# A nanobody interface on RuvA

A leucine at the end of a helix, just ahead of a glycine and a tyrosine, marks this site on the Holliday junction branch migration complex subunit RuvA from Eubacteriaceae. All structures and outcomes here are computed predictions, and none is confirmed by experiment.

Target: MYEYLKGSIKDFYEDKVVLECGDIGYLITVSAMTLKSLSQDAGQTKIYIHQHIREDEMTLYGFGDKQERKLFRDLISISGIGPKVSIGILSSFTFDKFASYLSTGDEKAISTAPGIGKKTANRIILELKDKYKNIIPTHGDSNDVISTTTTEIRKEAAQALESLGYSYSEGLDMVDRIFIDGMTIEDIIKKALSSSAFATS

Starting nanobody: EVQLVESGGGLVQPGRSLTLSCAASGFTVSTSIMGWYRQAPGKQRELVAAIADDLLRYADSVKGRFTISRDNAKNSIYLQMNSLRPEDTALYYCARLVLGRYFVYLVWGQGTQVTVSS

Structure prediction before any mutation:
Amino acid sequence: MYEYLKGSIKDFYEDKVVLECGDIGYLITVSAMTLKSLSQDAGQTKIYIHQHIREDEMTLYGFGDKQERKLFRDLISISGIGPKVSIGILSSFTFDKFASYLSTGDEKAISTAPGIGKKTANRIILELKDKYKNIIPTHGDSNDVISTTTTEIRKEAAQALESLGYSYSEGLDMVDRIFIDGMTIEDIIKKALSSSAFATS
Amino acid sequence: EVQLVESGGGLVQPGRSLTLSCAASGFTVSTSIMGWYRQAPGKQRELVAAIADDLLRYADSVKGRFTISRDNAKNSIYLQMNSLRPEDTALYYCARLVLGRYFVYLVWGQGTQVTVSS
């Protein structure tokens, strides 16, 4: 059983990385948050592992720290919640935000993650609330949580524009002019670039 | 299997030209947002040039001297660097901006060193 793997990242997919350790390429499924962190690293990378083994499946799930892995394991222990849904949660929320949603019982915020409806969100809250009750949220209002989810998408789009040479505040302004509920980050970036075209020489 | 392999770096004299290449595999360059970035010693990594469809963007410090281009048949991007200056000395990276449904990240190459000195 692998506790962690340490090596060099040699390949990326949307939800996977290939970590090369001693001439072996390990295909590891990761959350979007972990993928973002790993894509910004140079050199050796340490990834904490959960081995998911079934009769017809052997999948490595990877995490940036033990806290993220513990949350994943807690989630998959809930009846009706598998690894794909759990990775979706870890991709949708920071640990602090998710712990806040659990402690405040915010099923609406949790149900914004892919594959999670109101019933599943309430089950997650019921099962995990006590395990995570000692985490103090930076805000305790469920409306702030909904605004925060929109703010997360808005911030991600602005970070994408920042990587393309805009200032962060300029990127936020560009996103704010075009953002409509339901847009993906891809939709937002494409529209922002079209309305504020790259200068051609 | 996604890879970005930079080449063409080296030592050059001020005022000379150099062409950097980035060969991509595991994805299609023509439908991707791609860029060249550089990191000088003790400095933060900064954008040099980016390409998205037919749209181009350049850092002010390289505008008019550098040209980003794309060859879809070779699944590659290039950086033509003219009128090189000592301050262009840096490690140059090819990168792909990946847009997910809820996240954004850059996929980096290993970098190629460009040194401009007498």

Numbering is sequential along each chain and follows no antibody scheme. Each round changes the binder and compares it with the reference, the best design so far.

## CDR3 positions 103 to 106

Round 1 makes F103R in the starting design, whose pose is too uncertain to assign the phenylalanine any contacts. Predicted binding is improved, and this variant becomes the reference. The arginine lies against target T94, forms salt bridges with D96 and E156, and hydrogen-bonds to the backbone of N143 and V145. These polar partners may help settle the pose in this background.

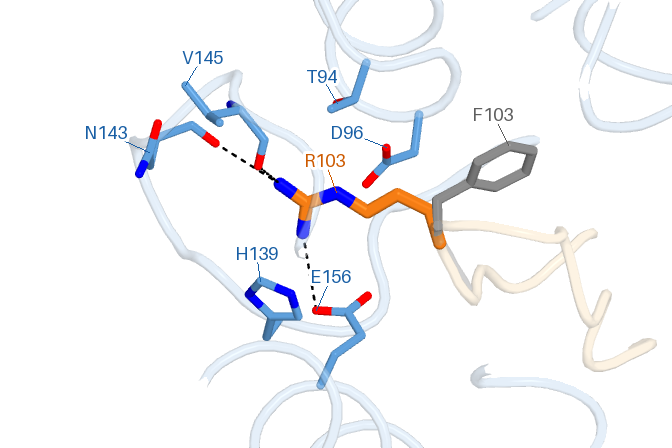
F103R near target T94, D96 and E156, with the old binder laid onto the new pose (old side chain gray, new orange, target blue). These views use one predicted model apiece and draw its polar contacts as dashes; the text counts only contacts that most of the models share.

Round 2 tries V104L+L106N. The valine touches target T138 and A160, and the leucine shares a backbone hydrogen bond with target I136. Predicted binding is sharply reduced. No reliable pose remains to explain the loss, and neither change can be blamed alone.

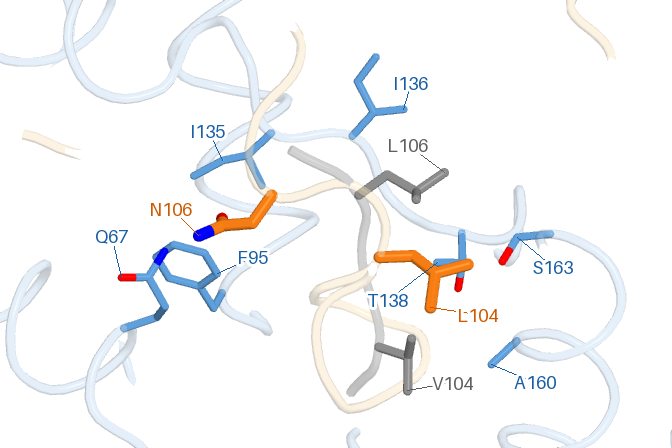
V104L+L106N laid onto the earlier pose, near target I136, T138 and A160.

Round 3, V104H, replaces only the valine beside target T138 and A160. With predicted binding improved, the change is kept. Histidine retains both contacts, reaches target Q159 and hydrogen-bonds to E156, although binder R103 loses its salt bridge there. The ring probably fills the space between the target's loop and helix better than valine.

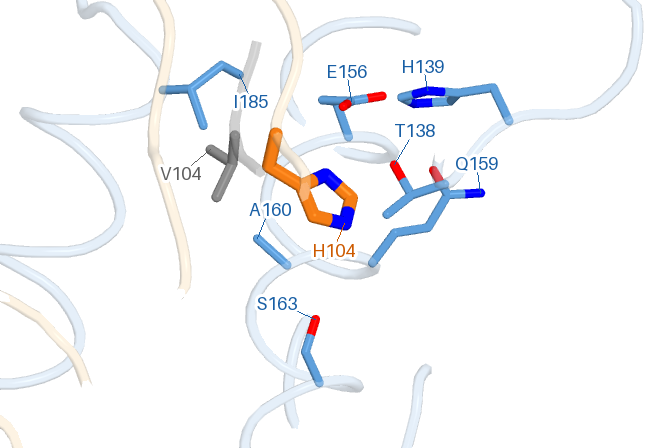
V104H among target T138, E156, Q159 and A160.

## CDR1, CDR2 and position 104

Round 4 tests I33F in CDR1, where isoleucine touches target L164. Predicted binding is essentially unchanged, so I33 stays. Phenylalanine also reaches target I189, K190 and L193, but the extra contact brings no evident benefit.

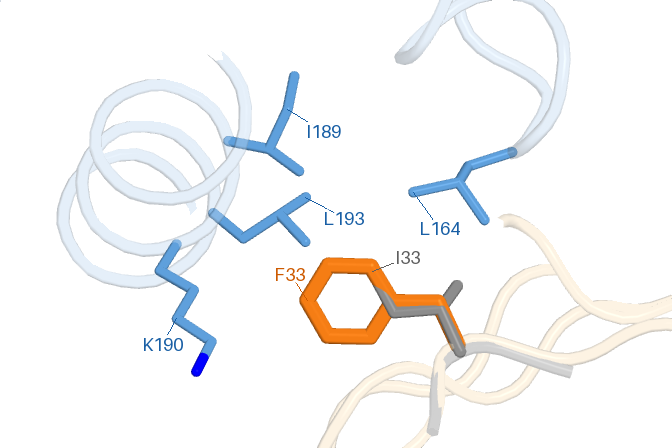
I33F beside target L164, I189, K190 and L193.

Round 5 combines L55W+H104F. The CDR2 leucine rests on target L193, and the histidine meets T138, E156, Q159 and A160. Predicted binding is improved, and both changes enter the reference. W55 spans target L164, Y166 and L193 and hydrogen-bonds to Y166. F104 gives up a side-chain hydrogen bond but adds packing against target H139 and E156. Broader aromatic contact plausibly helps, though the two contributions cannot be separated.

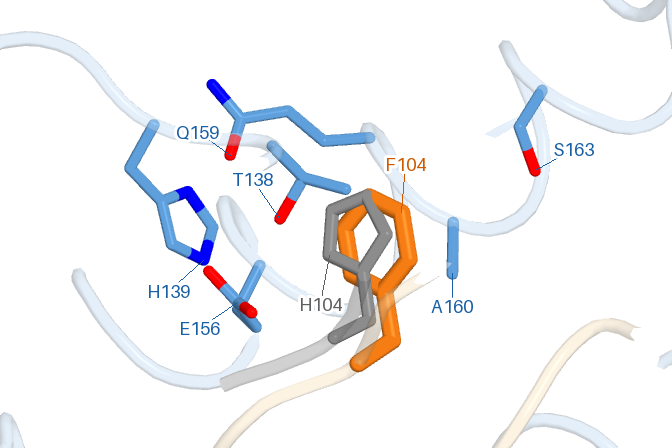
H104F among target T138, H139, E156, Q159 and A160.

Round 6, F104W, enlarges the ring lying between target T138 and H139 on one side and E156, Q159 and A160 on the other. Predicted binding stays about level, and F104 is retained. Tryptophan trades target H139 for S163 and donates a hydrogen bond to E156, suggesting that either large ring suits this space.

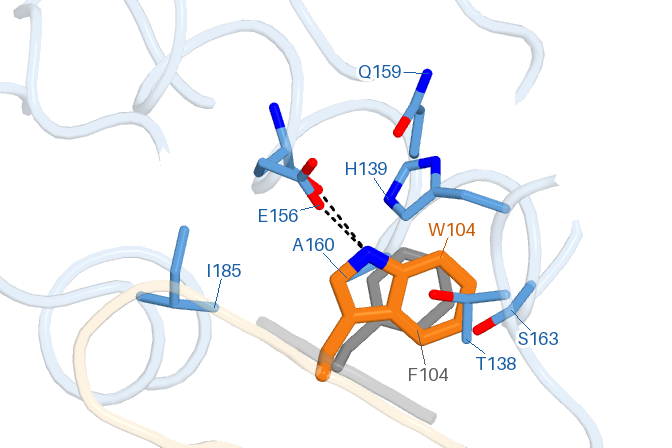
F104W near target T138, E156, A160 and S163.

## CDR3 positions 99 and 103

Round 7 makes L99N, replacing a leucine that contacts target E186 and I189. The result is reduced predicted binding. Asparagine keeps both neighbours and adds I185, while binder Y102 loses target D41 and I153. A polar amide is probably a poorer match for the two nearby isoleucines.

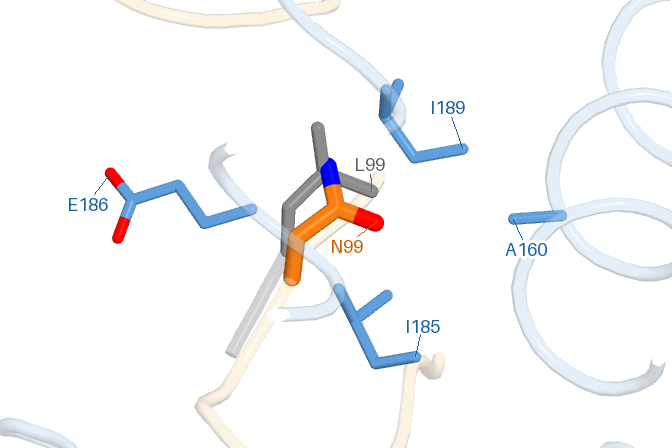
L99N beside target I185, E186 and I189.

Round 8, R103F, reverts the arginine, which now touches target T94 and hydrogen-bonds to H139. Predicted binding is about the same, and R103 stays. The pose shifts, placing phenylalanine on target A32 and separating binder R101 and Y102 from target D41. Arginine thus seems dispensable once W55 and F104 are present.

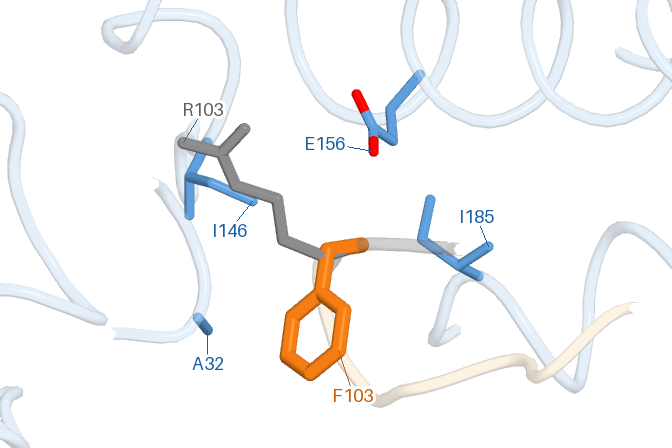
R103F near target A32, I146 and E156, with the old binder laid onto the new pose.

## CDR2 and CDR3 around the target helix and loops

Round 9 tests R57L in CDR2. The arginine lies along target G165 and Y166 and hydrogen-bonds to the G165 backbone. Predicted binding is reduced. Leucine touches target L164 and Y166, but its side chain cannot make that bond, and binder W55 loses its own bond to Y166. Both losses may contribute.

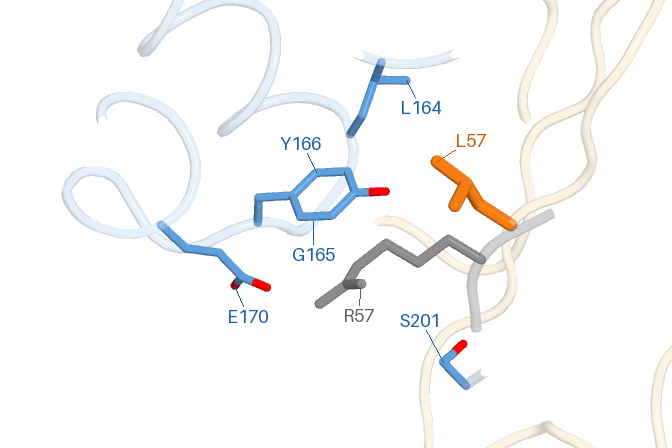
R57L beside target L164, G165 and Y166.

Round 10, F104S, removes the ring between target T138 and the helix bearing E156, Q159 and A160. This reduces predicted binding. Serine hydrogen-bonds to T138 but no longer reaches the helix, so lost packing is the likely cause.

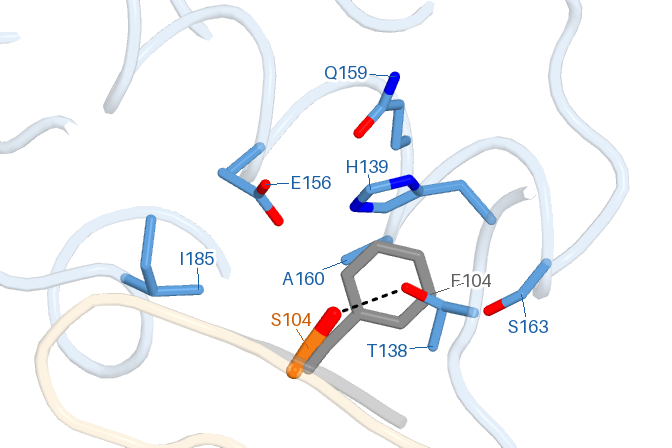
F104S with target T138, E156, Q159 and A160.

Round 11 pairs R57L+L97M, replacing the arginine bonded to target G165 and a CDR3 leucine resting on target L164. Predicted binding is reduced for the pair. L57 touches G165 and Y166 without the hydrogen bond, while M97 adds target A160. Since R57L is unfavorable alone, it may account for the loss.

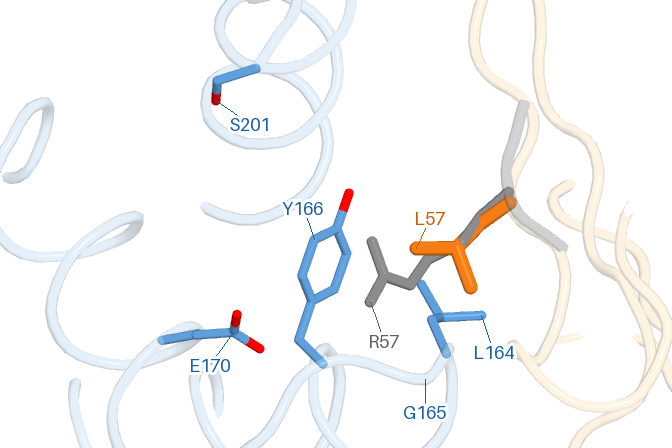
R57L from the paired change, near target L164, G165 and Y166.

Round 12 makes D54N+R103W. The aspartate only grazes target A197, and the arginine meets T94 and H139. Predicted binding is little changed, and neither change is kept. N54 remains peripheral, while W103 lies on target A32 and M33 in a shifted pose. The new packing may offset lost contacts with target S37 and D41.

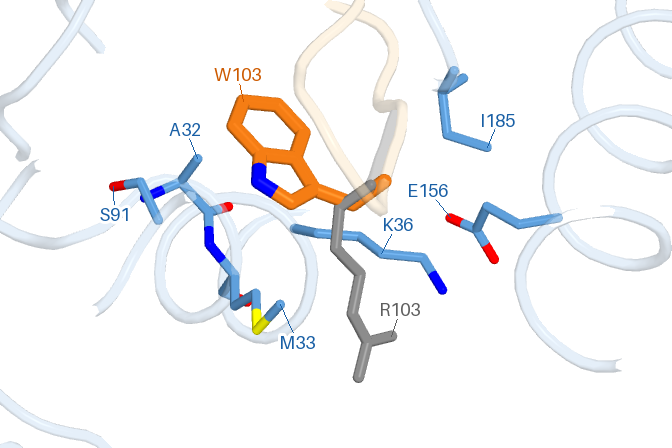
R103W near target A32 and M33, with the old binder laid onto the new pose.

Round 13, R57K+L97Y, again alters the residues on target G165 and L164. Predicted binding is reduced. Lysine stays against G165 and Y166 but lacks the backbone bond, and tyrosine keeps L164 while hydrogen-bonding to target S163. Either the missing bond or the added bulk could be responsible.

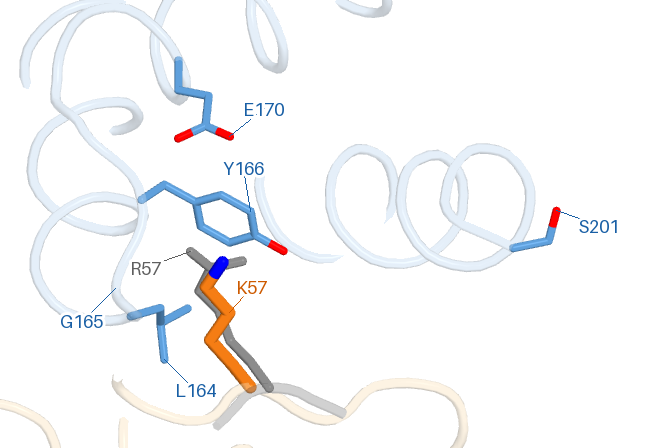
R57K beside target L164, G165 and Y166.

Round 14 tries R57W, exchanging the arginine that contacts target G165 and Y166. The variant shows reduced predicted binding. Tryptophan touches only G165 and makes no hydrogen bond, so size apparently cannot replace arginine's interactions.

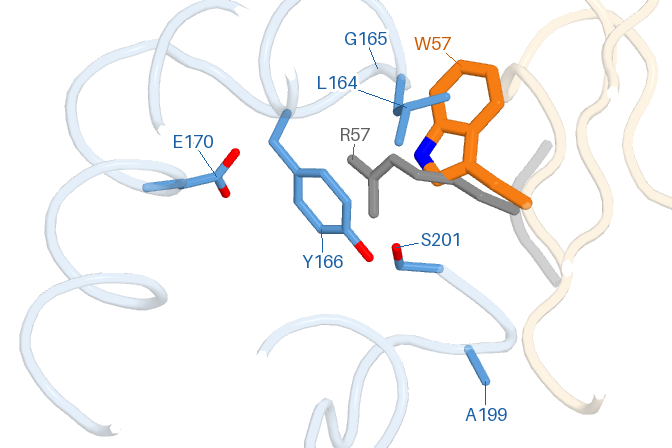
R57W near target G165, Y166 and E170.

Round 15 combines R57K+Y105N. The arginine bonds to target G165, and the CDR3 tyrosine sits against target Q67, F95 and I135. Predicted binding is roughly unchanged, and the reference stands. K57 still meets G165 and Y166, while N105 just brushes target Q44. The pose shifts, and the contacts do not explain why the pair is tolerated.

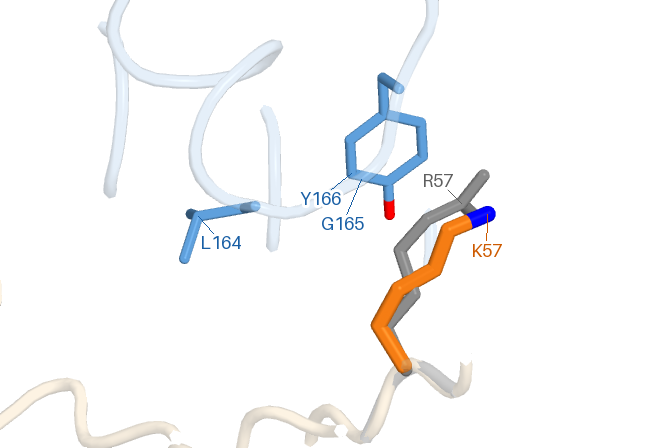
R57K near target L164, G165 and Y166, with the old binder laid onto the new pose.

Round 16, F104D, replaces the ring that contacts target T138, H139, E156, Q159 and A160. Predicted binding is greatly reduced. In a shifted pose, aspartate forms a salt bridge with target K46, and binder R101 loses target D41, T184 and I185. A short carboxylate probably both underfills the original space and repels E156.

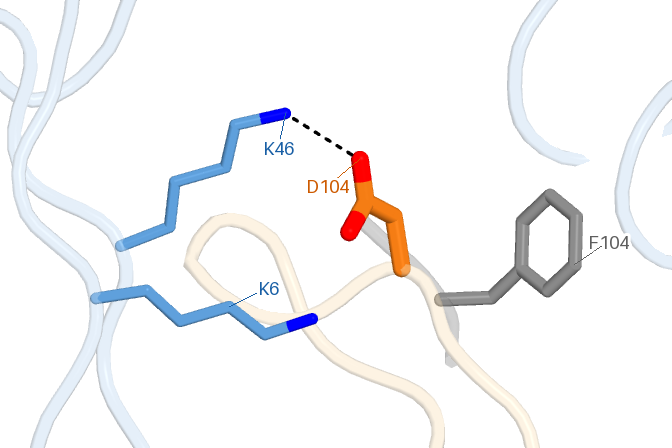
F104D near target K6 and K46, with the old binder laid onto the new pose.

## The whole interface

The best design is the round 5 variant, carrying L55W+F103R+V104F relative to the start. Its predicted binding is greatly improved over the starting design, and its interface is modelled with moderate confidence.

Final nanobody: EVQLVESGGGLVQPGRSLTLSCAASGFTVSTSIMGWYRQAPGKQRELVAAIADDWLRYADSVKGRFTISRDNAKNSIYLQMNSLRPEDTALYYCARLVLGRYRFYLVWGQGTQVTVSS

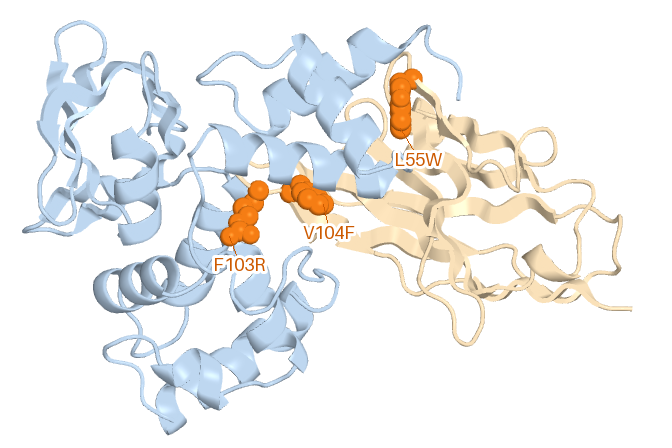
The final complex, with the target pale blue, the binder pale orange and side chains that differ from the start as orange spheres.

The predictions favor an aromatic ring at binder position 104, between target T138 and the helix carrying E156 to A160. Phenylalanine and tryptophan serve about equally. Around target L164, the preferred design places hydrophobic I33, L47, W55 and L97, although W55 is introduced only alongside F104. Arginine is favored at position 57, where it reaches the target G165 backbone, and leucine at 99, against target I189.

Position 103 is more permissive in the final background, accepting aromatic residues with a shifted pose, and a ring at 33 adds nothing evident. The changes to avoid, by these predictions, are serine and especially aspartate at 104, asparagine at 99, leucine or tryptophan at 57, and the pairs V104L+L106N and R57K+L97Y.